# Nanobody variants against a GYD domain-containing protein

The target is a GYD domain-containing protein from Chloroflexota.

Target sequence: MPKYVTLFNFTSQGITEVKTSPGRMKAAKEGIEALGGTMTEFLVTMGRYDGVVSYELPDDETAAMFLLKTGALGFVSTETMRAFDVDEFEGITDKI

Starting nanobody, numbered sequentially along the chain: EVQLVESGGGLVQPGGSLRLSCAASGRTFGLDLMGWYRQAPGKGRELVAGIVTDVGITGYADSVKGRFTISRDNAKNTLYLQMNSLRPEDTAVYYCAFRKFVGLFPPPGSEEYWGQGTLVTVSS

All structures and binding changes here are computed predictions, not laboratory measurements.

## The CDR loops and the target helix around Ala34

Does replacing the binder's Gly50 with Glu make a stronger binder, a weaker binder, or no change?

Prediction: A much weaker binder. Gly50, in CDR2, just brushes target Ala34. With Glu there, the nanobody cannot be placed reliably on the target. A charged side chain may lack room so close to the helix, which also carries the target's acidic Glu30 and Glu33. The starting nanobody remains the parent sequence.

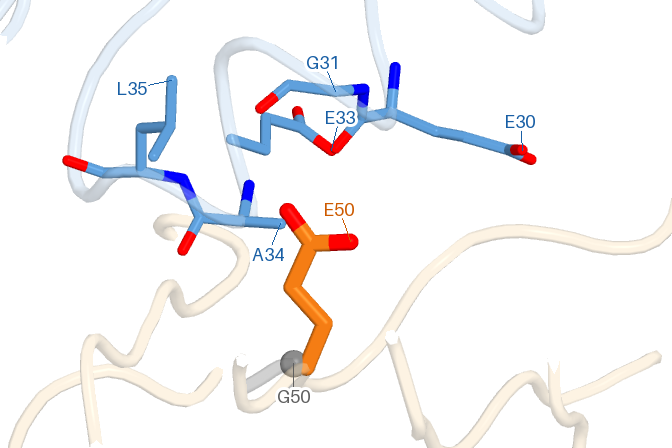
Gly50 to Glu laid onto the parent's pose, with the old residue gray, the new one orange, and target residues including Glu30, Glu33 and Ala34 blue. The close-ups each come from a single predicted structure, whose polar contacts are dashed; the text goes by what most predictions agree on, which may be fewer bonds.

What is the binding outcome of Gly30 to Asp together with Arg99 to Gly?

Prediction: Impaired binding. The binder's Gly30, in CDR1, has no consistent partner, while its Arg99, in CDR3, forms a salt bridge with target Glu30. The variant has no dependable bound arrangement. Losing that charge pair and loosening CDR3 could be responsible, but the two replacements cannot be judged separately.

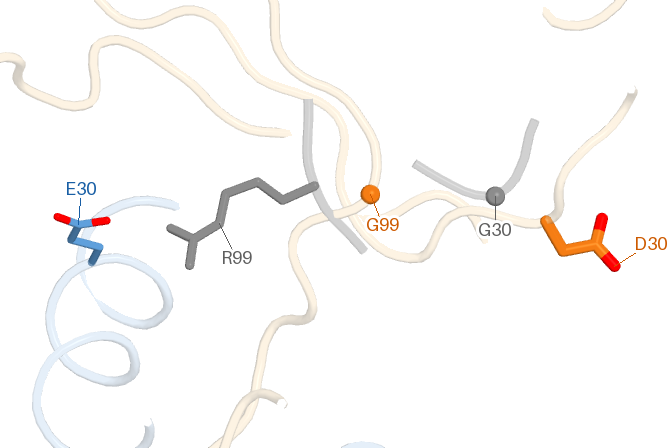
Arg99 to Gly and Gly30 to Asp, with target Glu30.

With Ile57 to Lys, does the binder hold the target more firmly?

Prediction: No, about as firmly as before. Ile57, in CDR2, rests against target Leu35 and Thr62. Lys keeps the Leu35 contact, gives up Thr62 and forms a salt bridge with target Asp59, apparently an even trade. A few CDR3 contacts also shift, and the replacement is not kept from this variant.

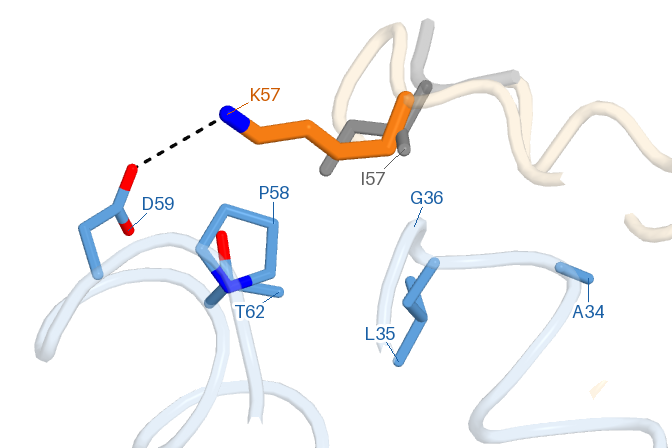
Ile57 to Lys, with target Leu35, Asp59 and Thr62.

Will Thr58 to Ser let the binder engage the target more strongly?

Prediction: No, about as strongly. At this CDR2 position either residue only grazes target Ala34 and Gly36, so the methyl group of Thr seems to matter little. A salt bridge from binder Asp54 to target Lys69 disappears without evident cost. The parent sequence keeps Thr.

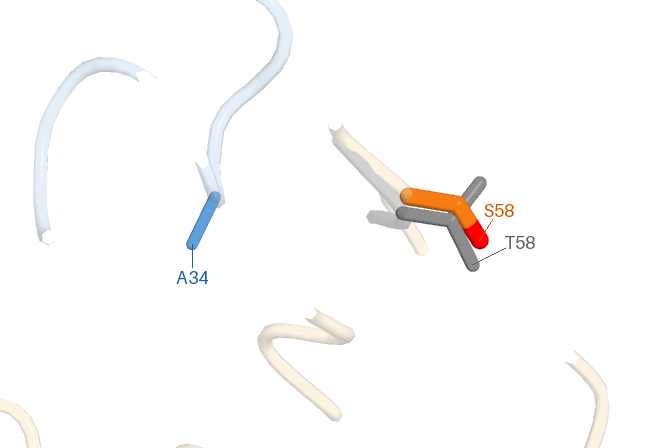
Thr58 to Ser, with target Ala34.

## CDR2, CDR3 and the hydrophobic surface around target Phe66

Is Ile57 to Lys combined with Leu104 to Met bad news for binding?

Prediction: No, good news: binding rises. Leu104, in CDR3, nestles among target Ala28, Val53, Phe66 and Thr70, with a backbone hydrogen bond to Thr70. Met preserves all of this, reaches target Tyr55, and adds a hydrogen bond between its backbone and that of Ala28. Lys57 pairs with target Asp59 while retaining Ile's contacts with Leu35 and Thr62.

Since Lys57 alone changes little, Met104 probably supplies the gain, alone or in concert with it. Its long, flexible side chain may follow the pocket better than branched Leu. Both replacements enter the parent sequence.

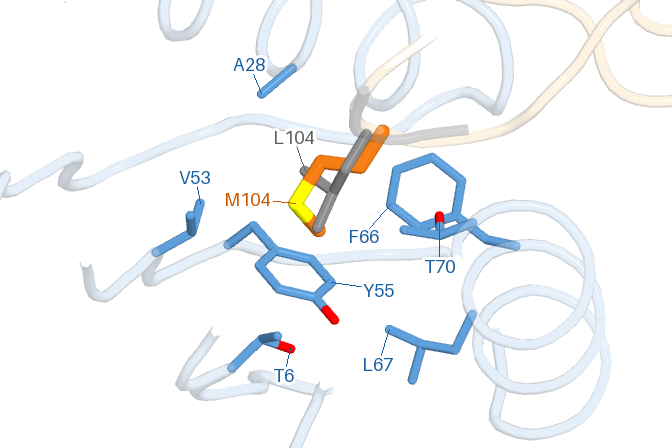
Leu104 to Met, with target Ala28, Val53, Tyr55, Phe66 and Thr70.

Where does Thr58 to Leu plus Met104 to Phe belong: stronger binder, weaker binder, or no change?

Prediction: A much weaker binder. Leu58, like Thr, only skims target Ala34, Leu35 and Gly36. Phe104 stays in the pocket and picks up target Ile32 and Leu67, but loses both the packing and the hydrogen bond with Ala28. Hydrogen bonds from the binder's framework also go, from Leu47 to target Glu30 and from Lys65 to target Thr38. A rigid ring may change how the nanobody sits, though Leu58 could share the blame. Neither is kept.

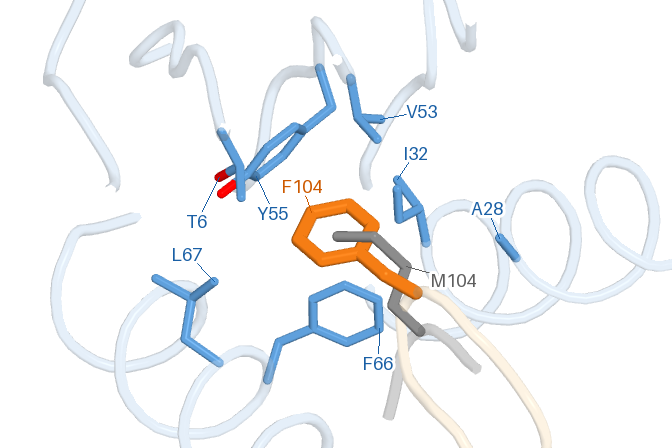
Met104 to Phe, with target Ala28, Ile32, Tyr55, Phe66 and Leu67.

How does binding fare under Thr58 to Ser and Phe101 to Tyr?

Prediction: Impaired binding. Phe101, in CDR3, lies across target Gly31, Leu35, Met65, Phe66 and Lys69, bridging two helices. Tyr leaves all of these and touches target Leu73 instead. Ser58 keeps Thr's faint contacts and is neutral alone in the earlier parent, so Tyr is the likelier cause: its hydroxyl may be hard to bury in this largely nonpolar site. The parent sequence stands.

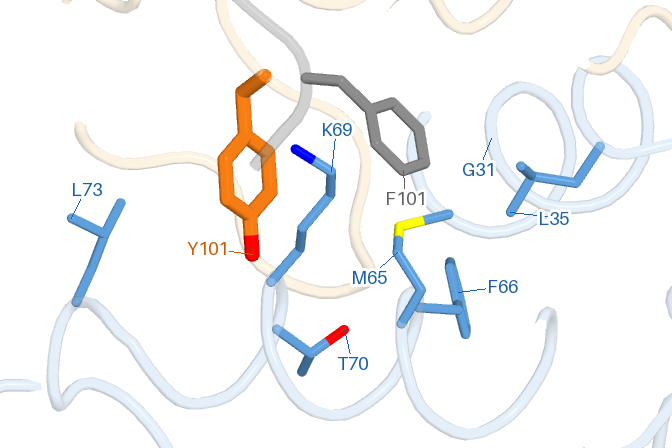
Phe101 to Tyr, with target Leu35, Met65, Phe66, Lys69 and Leu73.

Given Val52 to Ile and Gly103 to Leu, does the binder hold on more firmly?

Prediction: No, far less firmly. Val52, in CDR2, sits against target Ala34 and Leu35, while Gly103, in CDR3, passes lightly over target Phe66, Lys69 and Thr70. No convincing complex emerges once both are enlarged. Crowding at either site is plausible, and the pair is dropped.

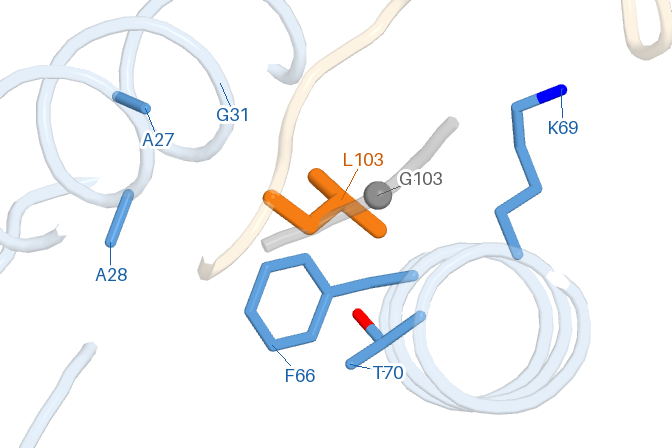
Gly103 to Leu, with target Phe66, Lys69 and Thr70.

Will Val52 to Trp make the binder engage more strongly?

Prediction: No, far less strongly. Trp keeps target Leu35 but leaves Ala34, stretching to Met65, Phe66 and Lys69, which the binder's Phe101 already covers. Phe101 loses Met65, and the framework hydrogen bonds from Leu47 and Lys65 vanish. The bulky indole seems to compete with its neighbour for the same surface. Val52 stays.

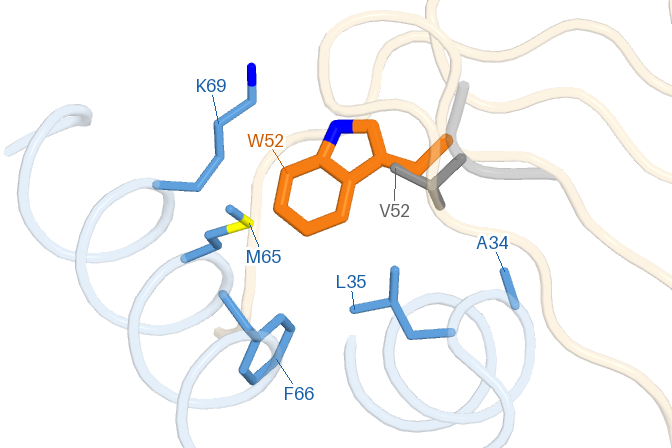
Val52 to Trp, with target Ala34, Leu35, Met65, Phe66 and Lys69.

## Where the loops run alongside the target's helices

Is Gly50 to Pro with Gly103 to Arg bad news for binding?

Prediction: Yes, binding suffers badly. Both glycines lie just within reach of the target, Gly50 at Ala34 and Gly103 at Phe66, Lys69 and Thr70. The variant finds no well-defined position and is set aside. Pro could distort the strand at the start of CDR2, and Arg could bring unwelcome bulk and positive charge beside target Lys69, but their effects are not separated.

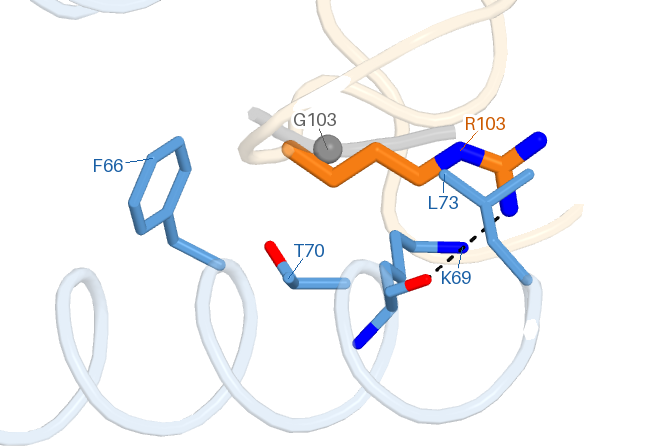
Gly103 to Arg, with target Phe66, Lys69, Thr70 and Leu73.

Do Arg99 to Tyr and Val102 to Trp give a stronger binder, a weaker binder, or no change?

Prediction: A much weaker binder. In the current parent, Arg99 only grazes target Glu30, and Tyr does likewise. Val102, also in CDR3, makes marginal contact with target Lys69 and Thr70, whereas Trp presses against Leu35, Phe66 and Lys69.

New contacts appear elsewhere, including a salt bridge from binder Lys57 to target Glu61. However, binder Asp32 loses its salt bridge with target Lys69, and framework Arg45 and Leu47 lose their backbone hydrogen bonds to target Lys26 and Glu30. The rearrangement apparently costs more than it gains, and neither replacement is retained.

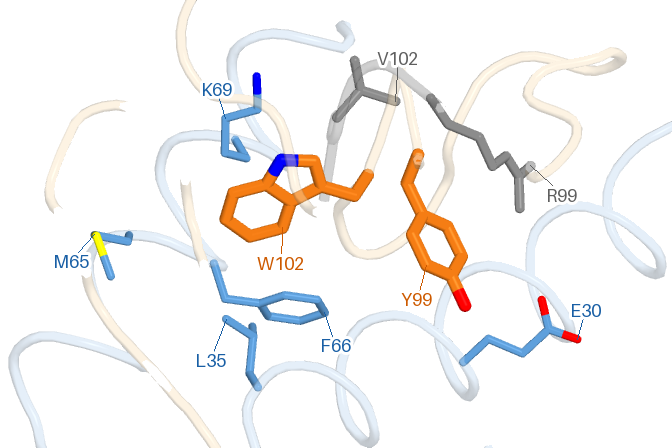
Val102 to Trp and Arg99 to Tyr, with target Glu30, Leu35, Phe66 and Lys69.

How would you characterise binding after Gly59 to Arg?

Prediction: Severely impaired. The backbone of Gly59, in CDR2, hydrogen bonds directly to the backbone of target Ala34. With Arg, the binder's placement becomes uncertain. Such a bond needs the chains close together, and a long side chain probably obstructs that approach. Gly59 remains.

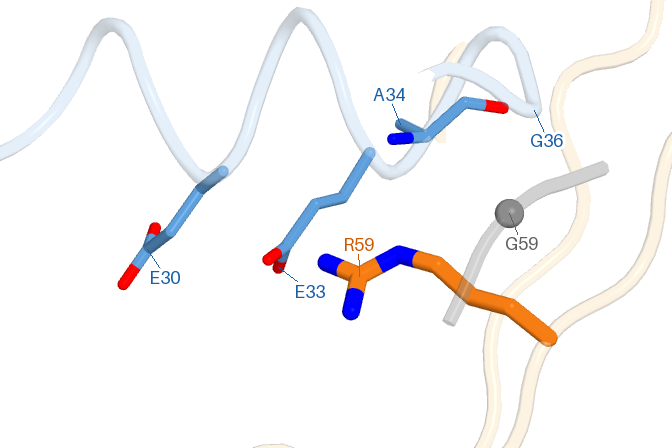
Gly59 to Arg, with target Glu30, Glu33, Ala34 and Gly36.

If the binder carries Gly103 to Asp and Pro106 to Asp, does it grip more firmly?

Prediction: No, far less firmly. In the parent's CDR3, Gly103 skirts the target helix bearing Phe66, and Pro106 leans on target Ala27. The variant yields no trustworthy binding geometry and is discarded. Burying carboxylates is costly, and removing Pro may also slacken the loop, so either replacement could contribute.

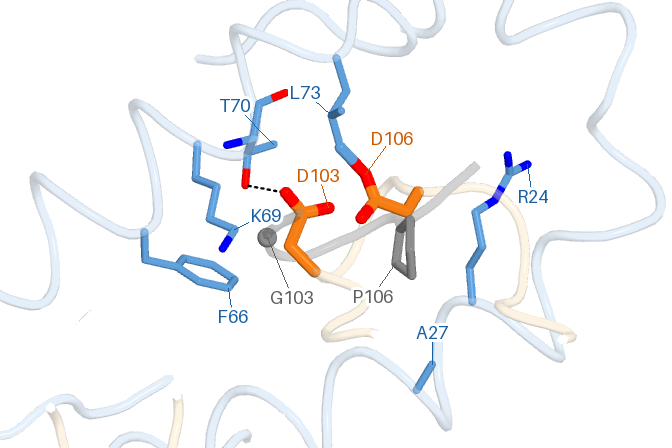
Gly103 to Asp and Pro106 to Asp, with target Arg24, Ala27, Phe66 and Lys69.

Will Gly103 to Ser on its own let the binder engage more strongly?

Prediction: No, far less strongly. Ser makes fuller contact with target Lys69 and Thr70 than Gly does, but its neighbours shift. Binder Val102 moves onto target Gly31 and Phe66, Phe101 loses Gly31, and Met104 reaches target Phe42. The framework hydrogen bonds from Leu47 and Lys65 are lost too.

Every variant that replaces Gly103 fares much worse in the predictions, even with this small side chain. The loop may need glycine's minimal size or its unusual backbone freedom, and the parent sequence keeps it.

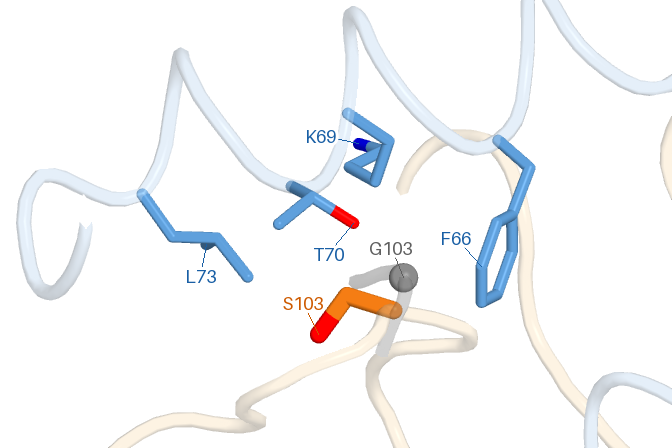
Gly103 to Ser, with target Phe66, Lys69, Thr70 and Leu73.

## CDR1 and the proline-rich stretch of CDR3

Is the binder's Met34 to Leu bad news for binding?

Prediction: No, good news: binding rises. Neither residue at this CDR1 position touches the target consistently, so contacts do not explain the gain. This position usually points into a nanobody's core, where Leu might support the loops better, but that is conjecture. Leu34 joins the parent sequence.

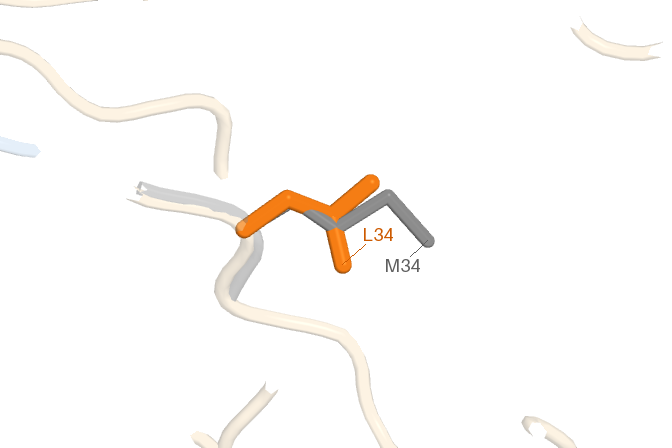
Met34 to Leu, with no target residue near enough to be drawn.

Does Phe105 to Ile with Pro108 to Val count as a stronger binder, a weaker binder, or no change?

Prediction: A weaker binder. Phe105, in CDR3, fits among target Phe8, Phe10, Arg24, Phe42 and Val76, and the smaller Ile no longer reaches Phe42. Val108 keeps Pro's contact with target Glu17, adds a backbone hydrogen bond to it and touches Thr20.

Binder Arg99 regains its salt bridge with target Glu30, but Leu47 loses its hydrogen bond to that residue, and Met104 parts from target Ala28. An underfilled aromatic pocket or a looser loop could account for the result. Neither replacement is carried forward.

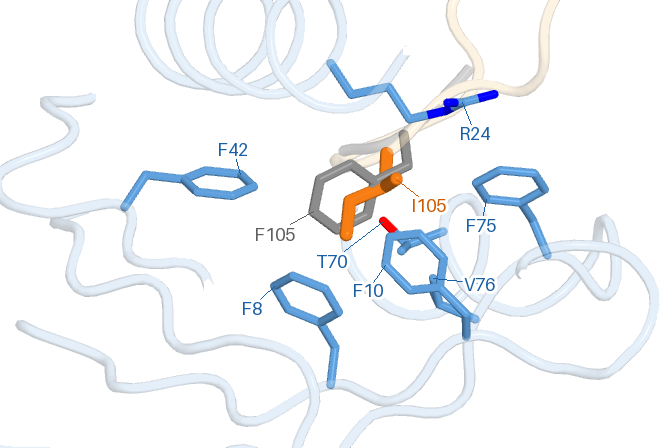
Phe105 to Ile, with target Phe8, Phe10, Arg24, Phe42 and Val76.

## The whole interface

The best design carries Met34 to Leu, Ile57 to Lys and Leu104 to Met. It is predicted to bind far better than the starting nanobody, with moderate confidence in the modelled interface.

Final sequence: EVQLVESGGGLVQPGGSLRLSCAASGRTFGLDLLGWYRQAPGKGRELVAGIVTDVGKTGYADSVKGRFTISRDNAKNTLYLQMNSLRPEDTAVYYCAFRKFVGMFPPPGSEEYWGQGTLVTVSS

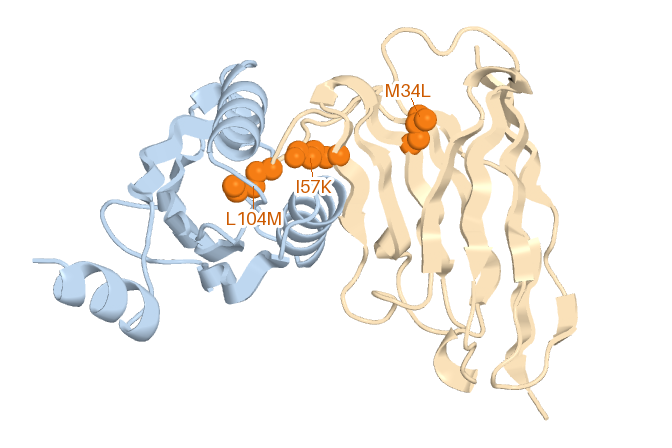
The final complex, with the target pale blue, the binder pale orange, and the side chains that differ from the start as orange spheres.

What does this target want from a binder?

The predictions favor a hydrophobic CDR3 with closely matched shapes: Phe101 across the two target helices, flexible Met104 reaching target Tyr55, and Phe105 in the target's cluster of phenylalanines. The binder's Pro106, Pro107 and Pro108 extend this surface.

They also favor small binder residues where the chains run close, namely Gly50, Val52, Gly59 and Gly103, along with Leu34 away from the contact surface. In the modelled complex, salt bridges join binder Asp32 to target Lys69 and binder Lys57 to target Asp59, although Lys57 alone is about neutral. Framework Arg45, Leu47 and Lys65 add hydrogen bonds.

The clearest things to avoid are Glu50, Trp52, Arg59 and even Ser103, each of which sharply lowers predicted binding by itself. Tyr101, Trp102, Phe104 and Ile105 are suspect, but appear only in paired replacements. Across these predictions, new contacts tend not to pay when they displace existing packing and backbone hydrogen bonds.